# A minibinder for a bacterial lactoylglutathione lyase family enzyme

The target is a bacterial catechol 2,3-dioxygenase-like lactoylglutathione lyase family enzyme.

Target sequence: MEISGIAHIQITVNDLQQAMPFYESVLGFMGMQPVVKAPNGLYMIGGKTAVALTRSSSAHRETPFDQRRIGLHHLCFRAKAAEDIDALYEFLVEKGVTIVHPPEEGDWAPGYYSLLFEDPEGIRLEVNFVPGKGHFANLEQLPLKTLPGYEHYPE

Starting binder: SEEEEEDKFMQRLFQLAMGIEQILYGGGPVTKEQIESIYSFAEENNIPETYIAEDSRKKLEALYKKLS

Predicted starting complex, target first:
Amino acid sequence: MEISGIAHIQITVNDLQQAMPFYESVLGFMGMQPVVKAPNGLYMIGGKTAVALTRSSSAHRETPFDQRRIGLHHLCFRAKAAEDIDALYEFLVEKGVTIVHPPEEGDWAPGYYSLLFEDPEGIRLEVNFVPGKGHFANLEQLPLKTLPGYEHYPE
Amino acid sequence: SEEEEEDKFMQRLFQLAMGIEQILYGGGPVTKEQIESIYSFAEENNIPETYIAEDSRKKLEALYKKLS
């Protein structure tokens, strides 16, 4: 059995009126397209993945996101080129999006290049680029023992 | 309750979205009947057609006209 990837990520947000314009514009800039857009939900598709938004229940509407709490730490999308990440950064800055770090090389792999930002409620979002055929296509060329969590990477 | 009704509506809305996704981006053969079922499903579940994104509606219409 082999999966083709994540089919969708459904994100619960507290304020849909604030979140929907953010996700529509940012995901749209990244080449995703809306399939459904309703007052109470958004469903966008791109790169063989969908991102959906729903509103938190009333019992949880006062609970903020915290990446150190059990659940989601962050969500990362894969860009096709380093210049796409630079272009996204300029777009996010123009829109006043909270930037956690600007585009920079990371220690995850040789040439790993990424940008980290937040949605309006602090949900952590990353977009990366890895040179070559992608992260997994170059694994036999990487010193896996130097990568976090790769000490026992299966063949 | 109101939250239970909202949860049911959201389930149907995302079922509609996944059906549209399969037609437009699934890569398999598509029939006119499958496209018609999208609109029937929306009507049966009281989902306004305006909740389908405009670009998706245009793509469904273009595909429908292209099919024999």
């Amino acid at each position: 059995m082999e999966i083709s990837g994540i089919a969708h990520i459904q994100i619960t947000v507290n304020d849909l009126q604030q979140a929907m314009p953010f996700y529509e514009s940012v995901l749209g800039f990244m080449g995703m397209q809306p399939v459904v857009k309703a007052p109470n939900g958004l469903y966008m598709i791109g790169g063989k993945t969908a991102v959906a938004l729903t509103r938190s229940s009333s019992a949880h509407r006062e609970t903020p996101f915290d990446q150190r709490r059990i659940g989601l730490h962050h969500l990362c999308f894969r860009a096709k080129a380093a210049e796409d990440i630079d272009a996204l950064y300029e777009f996010l800055v123009e829109k006043g999006v909270t930037i956690v770090h600007p585009p920079e090389e990371g220690d995850w792999a040789p040439g790993y290049y990424s940008l980290l930002f937040e949605d309006p409620e602090g949900i952590r979002l990353e977009v990366n680029f890895v040179p070559g055929k992608g992260h997994f296509a170059n694994l036999e060329q990487l010193p896996l023992k130097t990568l976090p969590g790769y000490e026992h990477y299966p063949e | 309750s109101e939250e239970e009704e909202e949860d049911k509506f959201m389930q149907r809305l995302f079922q509609l979205a996944m059906g549209i996704e399969q037609i437009l981006y699934g890569g398999g053969p598509v029939t006119k009947e499958q496209i018609e079922s999208i609109y029937s499903f929306a009507e049966e579940n009281n989902i306004p057609e305006t909740y389908i994104a405009e670009d998706s509606r245009k793509k469904l219409e273009a595909l429908y006209k292209k099919l024999s």

Nothing here has been measured: the structures and all effects on binding are a model's predictions.

## The first helix and the target's strands

What happens if we change the binder's alanine 17 to isoleucine in the first helix, and isoleucine 52 to glycine in a loop?

Result: The pair is computed to be strongly unfavorable against the starting design. Ala17 rests against target Val36 and Tyr43, while Ile52 only grazes target Val35. The variant cannot be placed reliably, so crowding at position 17 is only a possible explanation.

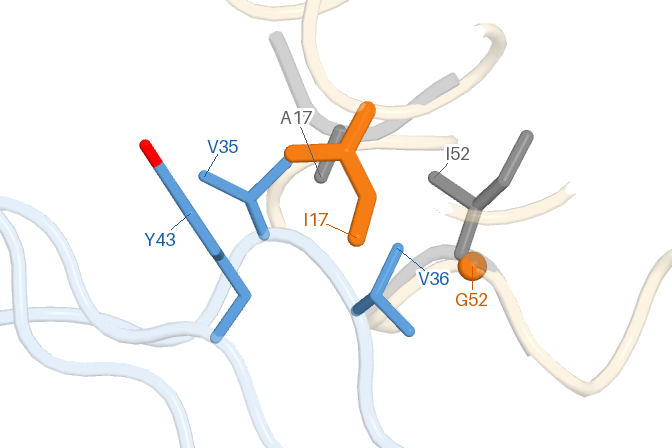
Alanine 17 to isoleucine and isoleucine 52 to glycine near target Val35, Val36 and Tyr43, with old side chains gray, new ones orange and target residues blue. These views use one predicted model apiece and draw its polar contacts as dashes; the description keeps to bonds found in a majority of the models.

What about isoleucine 20 to valine, with isoleucine 52 to tryptophan?

Result: This variant is computed to be unfavorable, so the starting design remains the current lead. Position 20 still meets target Val35, and position 52 still only brushes it. These contacts do not explain the decline.

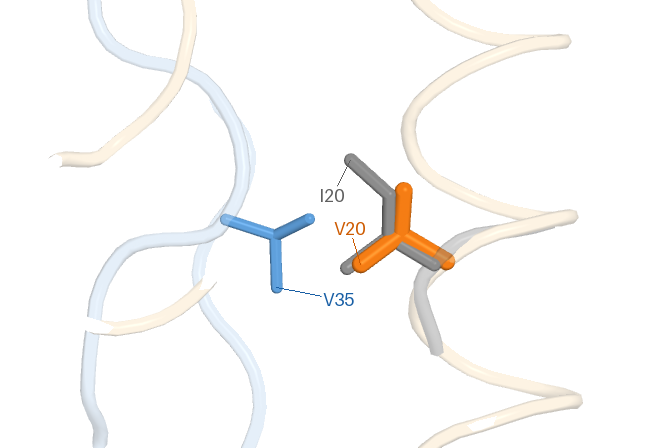
Isoleucine 20 to valine beside target Val35.

How does the binder respond to glutamate 6 to tyrosine and leucine 13 to phenylalanine?

Result: The change is computed to be favorable, and both substitutions enter the current lead. Glu6 hardly reaches the target, whereas Tyr6 lies against target Asn40 and Arg55 and hydrogen-bonds to their backbones. Phe13 keeps leucine's contact with target Val36 and adds Lys37, Ala38, Gly41 and Leu42. Both rings plausibly cover unused surface, but their contributions cannot be separated.

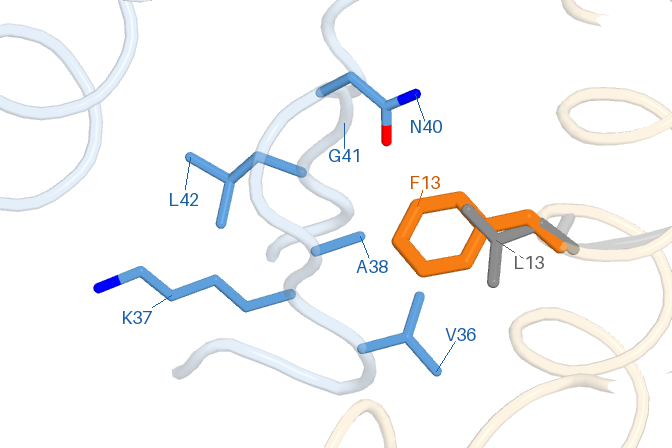
Leucine 13 to phenylalanine among target Val36, Lys37, Ala38, Gly41 and Leu42.

What follows from changing tyrosine 6 to glutamate and tyrosine 25 to phenylalanine?

Result: Together they are computed to be unfavorable. Glu6 gives up the packing and backbone hydrogen bonds at target Asn40 and Arg55. Phe25 preserves the contact with target Ile45, making position 6 the likelier cause.

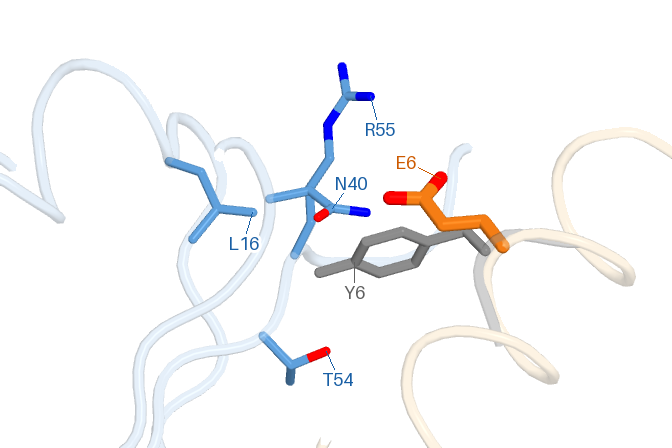
Tyrosine 6 to glutamate near target Asn40 and Arg55.

Suppose we take phenylalanine 13 to tryptophan and phenylalanine 14 to serine?

Result: The effect is computed to be strongly unfavorable. Trp13 reaches the same target residues as Phe13, but Ser14 loses the ring's contacts with target Gln10, Tyr43 and Ala52. Leaving that patch uncovered probably accounts for much of the cost.

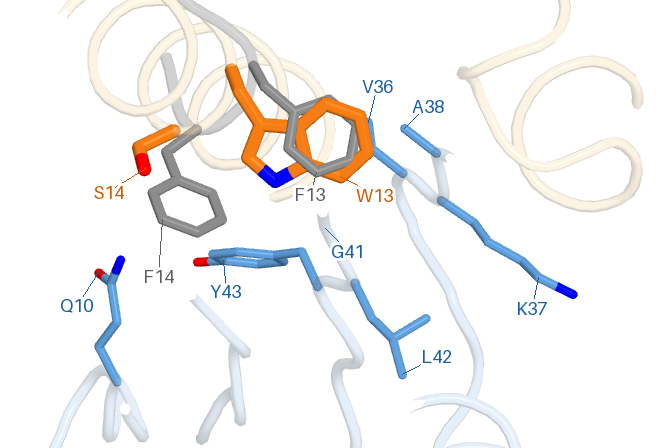
Phenylalanine 13 to tryptophan and phenylalanine 14 to serine, with target Gln10, Val36 and Tyr43.

## The binder's loop and the helices at the interface

Where do alanine 17 to glycine and tyrosine 51 to asparagine take us?

Result: This combination is computed to be unfavorable. Without its methyl group, position 17 only skims target Val35, Val36 and Tyr43, and glycine also tends to destabilize helices. Asn51 retains the backbone hydrogen bond to target Lys37 but loses Pro39. Either substitution could be responsible.

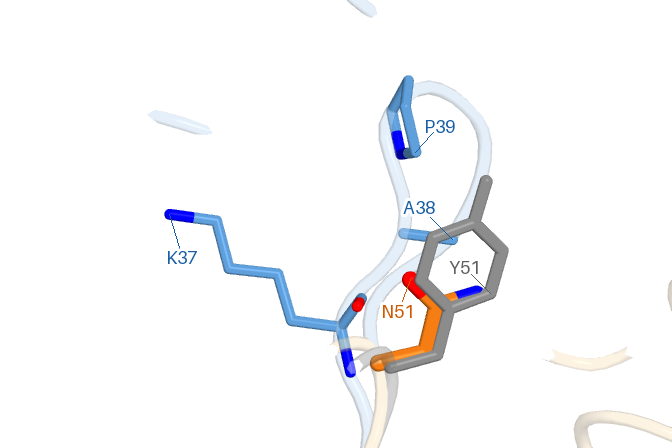
Tyrosine 51 to asparagine beside target Lys37, Ala38 and Pro39.

What would you expect from methionine 18 to glutamine, with glutamate 54 to aspartate in the third helix?

Result: The variant is computed to be favorable and becomes the current lead. Gln18 leans on target Tyr43 as methionine does, and position 54 has no lasting target contact in either form. Binder Met10 gains a contact with target Thr54, but the contacts at the substituted positions offer no clear reason for the improvement.

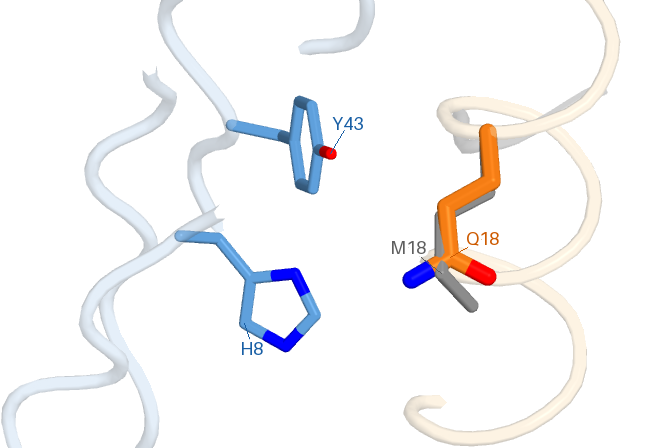
Methionine 18 to glutamine near target His8 and Tyr43.

How do phenylalanine 9 to glutamine and phenylalanine 13 to tyrosine fare?

Result: They are computed to be unfavorable. Both new residues hydrogen-bond to target Asn40, but position 9 leaves target Ala38, and position 13 leaves target Lys37, Gly41 and Leu42. Polar groups must shed water to form such bonds, so the gain may not repay the lost packing.

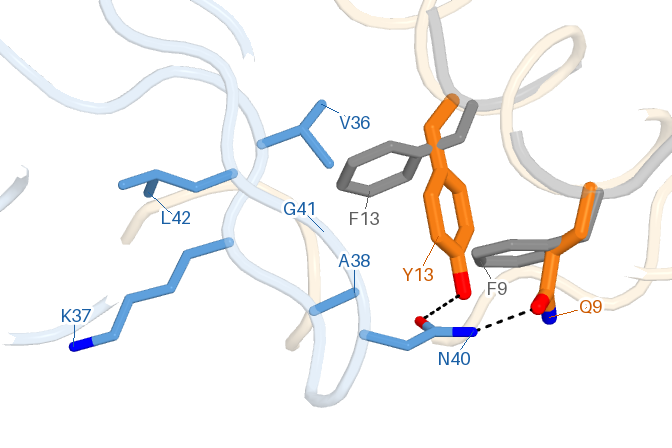
Phenylalanine 13 to tyrosine and phenylalanine 9 to glutamine around target Val36, Ala38 and Asn40.

And tyrosine 6 to phenylalanine, paired with tyrosine 51 to leucine?

Result: Here the outcome is computed to be strongly unfavorable. Phe6 still lies against target Asn40 and Arg55 but has no hydroxyl to bond with their backbones. Leu51 keeps its backbone bond to target Lys37 while losing the packing against Lys37 and Pro39. Both losses may matter.

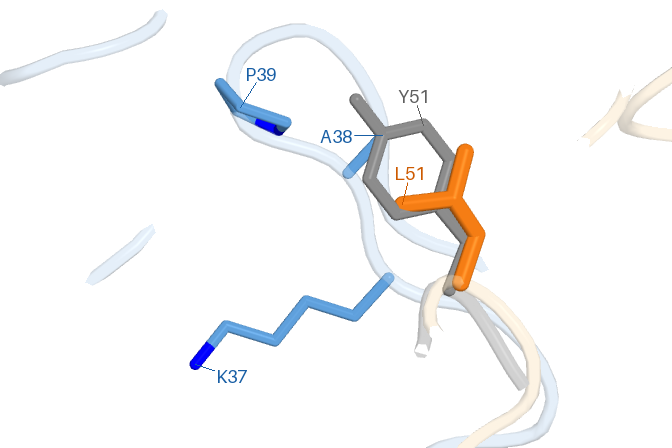
Tyrosine 51 to leucine beside target Lys37, Ala38 and Pro39.

What if we change the binder's leucine 16 to glycine and aspartate 55 to tyrosine?

Result: The exchange is computed to be unfavorable. Tyr55 settles against target Gln33, which aspartate scarcely reaches, but Gly16 loses leucine's contact with target Val36. Less hydrophobic packing and a more flexible helix may outweigh the new contact.

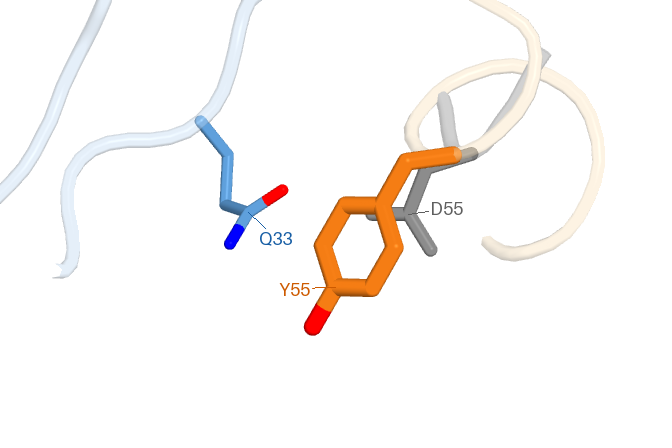
Aspartate 55 to tyrosine next to target Gln33.

## Around the target's Asn40 loop and neighboring strands

What comes of tyrosine 6 to isoleucine and isoleucine 20 to arginine?

Result: This variant is computed to be strongly unfavorable. No dependable bound arrangement emerges, so we can only reason from the old contacts. An isoleucine side chain cannot hydrogen-bond to target Asn40 and Arg55, and arginine would bring a charge beside the target's nonpolar Val35.

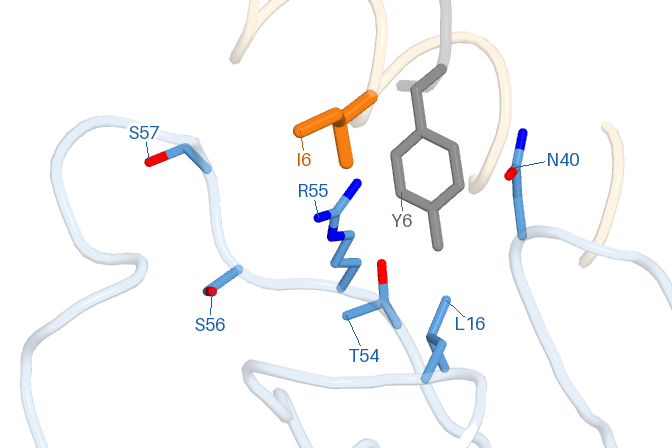
Tyrosine 6 to isoleucine near target Asn40, Thr54 and Arg55.

How would you judge phenylalanine 13 to glutamine with lysine 59 to asparagine?

Result: The two are computed to be highly unfavorable. Gln13 hydrogen-bonds to target Asn40 but keeps only Val36 among the ring's packing partners. Asn59 loses what is just a marginal contact with target Gln33, which suggests that the missing ring matters more.

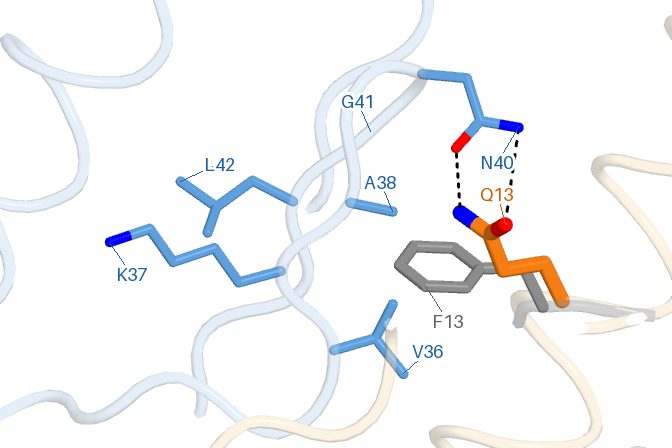
Phenylalanine 13 to glutamine among target Val36, Ala38 and Asn40.

Which way do methionine 10 to isoleucine and glutamate 21 to threonine move the design?

Result: The move is computed to be favorable, and the current lead takes both substitutions. Ile10 keeps target Thr54 but leaves Gly41, while Thr21 keeps target Ile45 but loses the hydrogen bond to Tyr43. Contacts alone do not explain the gain. Perhaps these shorter side chains sacrifice less freedom on binding, or removing a charge suits the surface near Ile45.

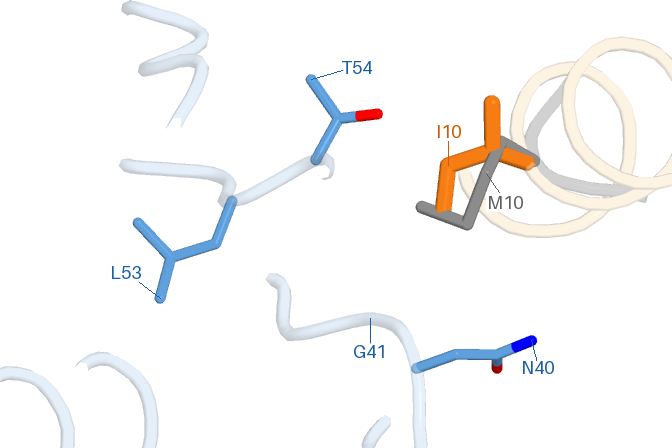
Methionine 10 to isoleucine near target Gly41 and Thr54.

What do phenylalanine 13 to lysine and glutamine 18 to arginine do?

Result: Their joint effect is computed to be strongly unfavorable. Lys13 hydrogen-bonds to target Asn40 and still meets Ala38, but loses Val36, Lys37 and Gly41. Arg18 stays against target Tyr43. Again, a polar contact appears to be a poor replacement for the ring.

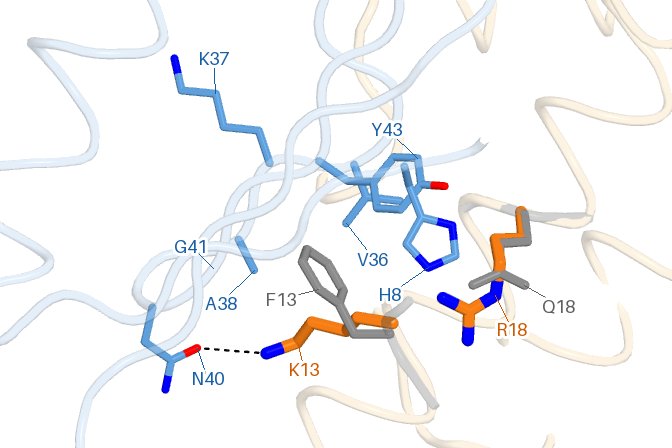
Phenylalanine 13 to lysine and glutamine 18 to arginine, with target Ala38, Asn40 and Tyr43.

## The binder's loop beside target Lys37

What about the binder's serine 37 to aspartate, in the second helix, and threonine 50 to serine, in the loop?

Result: The pair is computed to be roughly neutral and is not carried forward. Binder position 37 makes no persistent target contact, and either residue at position 50 only grazes target Lys37, consistent with so little change.

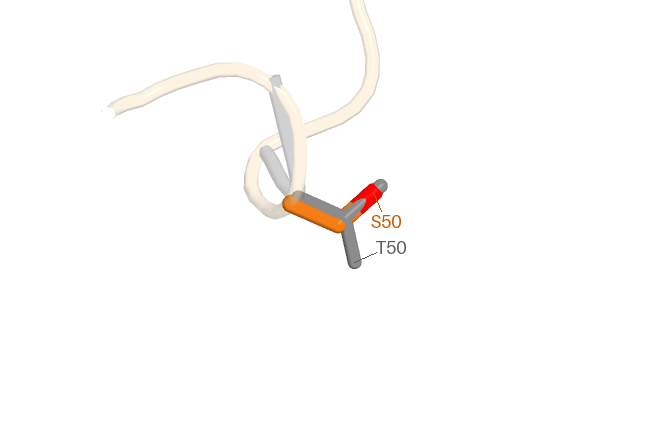
Threonine 50 to serine, with no target residue near enough to be drawn.

How does tyrosine 6 to phenylalanine fare alongside tyrosine 51 to tryptophan?

Result: The variant is computed to be strongly unfavorable. Trp51 preserves the contacts with target Lys37, Ala38 and Pro39. Phe6 lies against target Leu16 and Arg55 without tyrosine's hydrogen bonds, and binder Glu3 loses its bond to the backbone of target Ser58. This points toward the Tyr6 hydroxyl, although no variant removes it alone.

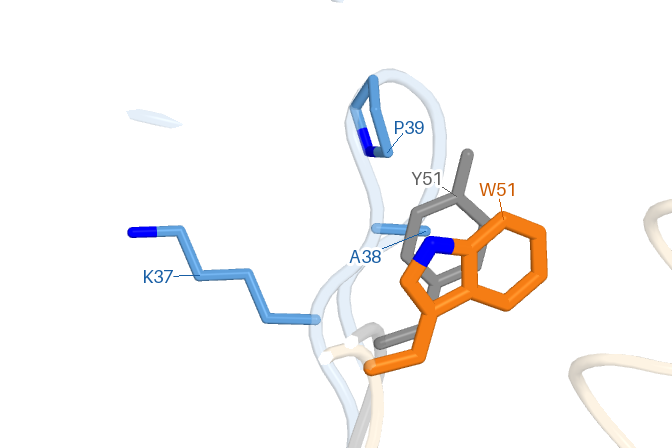
Tyrosine 51 to tryptophan beside target Lys37, Ala38 and Pro39.

## The whole interface

The best design carries Tyr6, Ile10, Phe13, Gln18, Thr21 and Asp54, and is computed to be far more favorable than the start.

Final binder: SEEEEYDKFIQRFFQLAQGITQILYGGGPVTKEQIESIYSFAEENNIPETYIADDSRKKLEALYKKLS

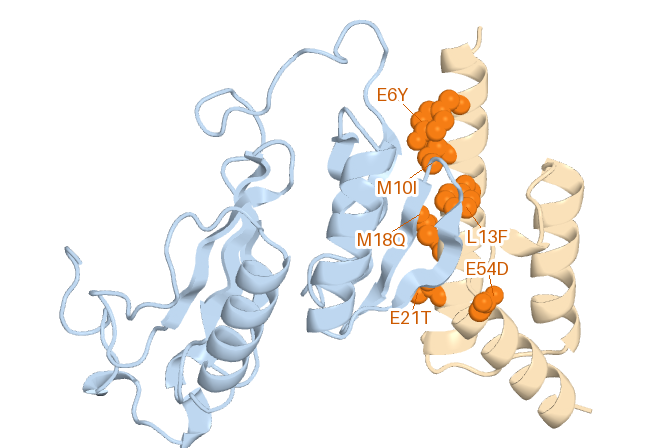
The final complex, with the target pale blue, the binder pale orange and side chains that differ from the start as orange spheres.

What does this target want from a binder? Substitutions come in pairs here, so preferences at single positions are inferences. The predictions favor an aromatic face on the binder's first helix: Tyr6 bonding to the backbones of target Asn40 and Arg55, Phe13 covering target Val36 to Ala38 and Gly41, and Phe14 against target Gln10, Tyr43 and Ala52.

Around these rings, they favor nonpolar side chains at binder positions 9, 10, 16 and 20, a small alanine at 17, and neutral Gln18 and Thr21 against target Tyr43 and Ile45. In the binder's loop, Tyr51 and Ala53 pair backbone to backbone with target Lys37 and Val35, while the tyrosine also covers Pro39.

The predictions disfavor variants that remove the Tyr6 hydroxyl, shrink Phe14 to serine or put glycine on the helix's contact face, as well as those that trade Phe13's packing for a hydrogen bond to target Asn40.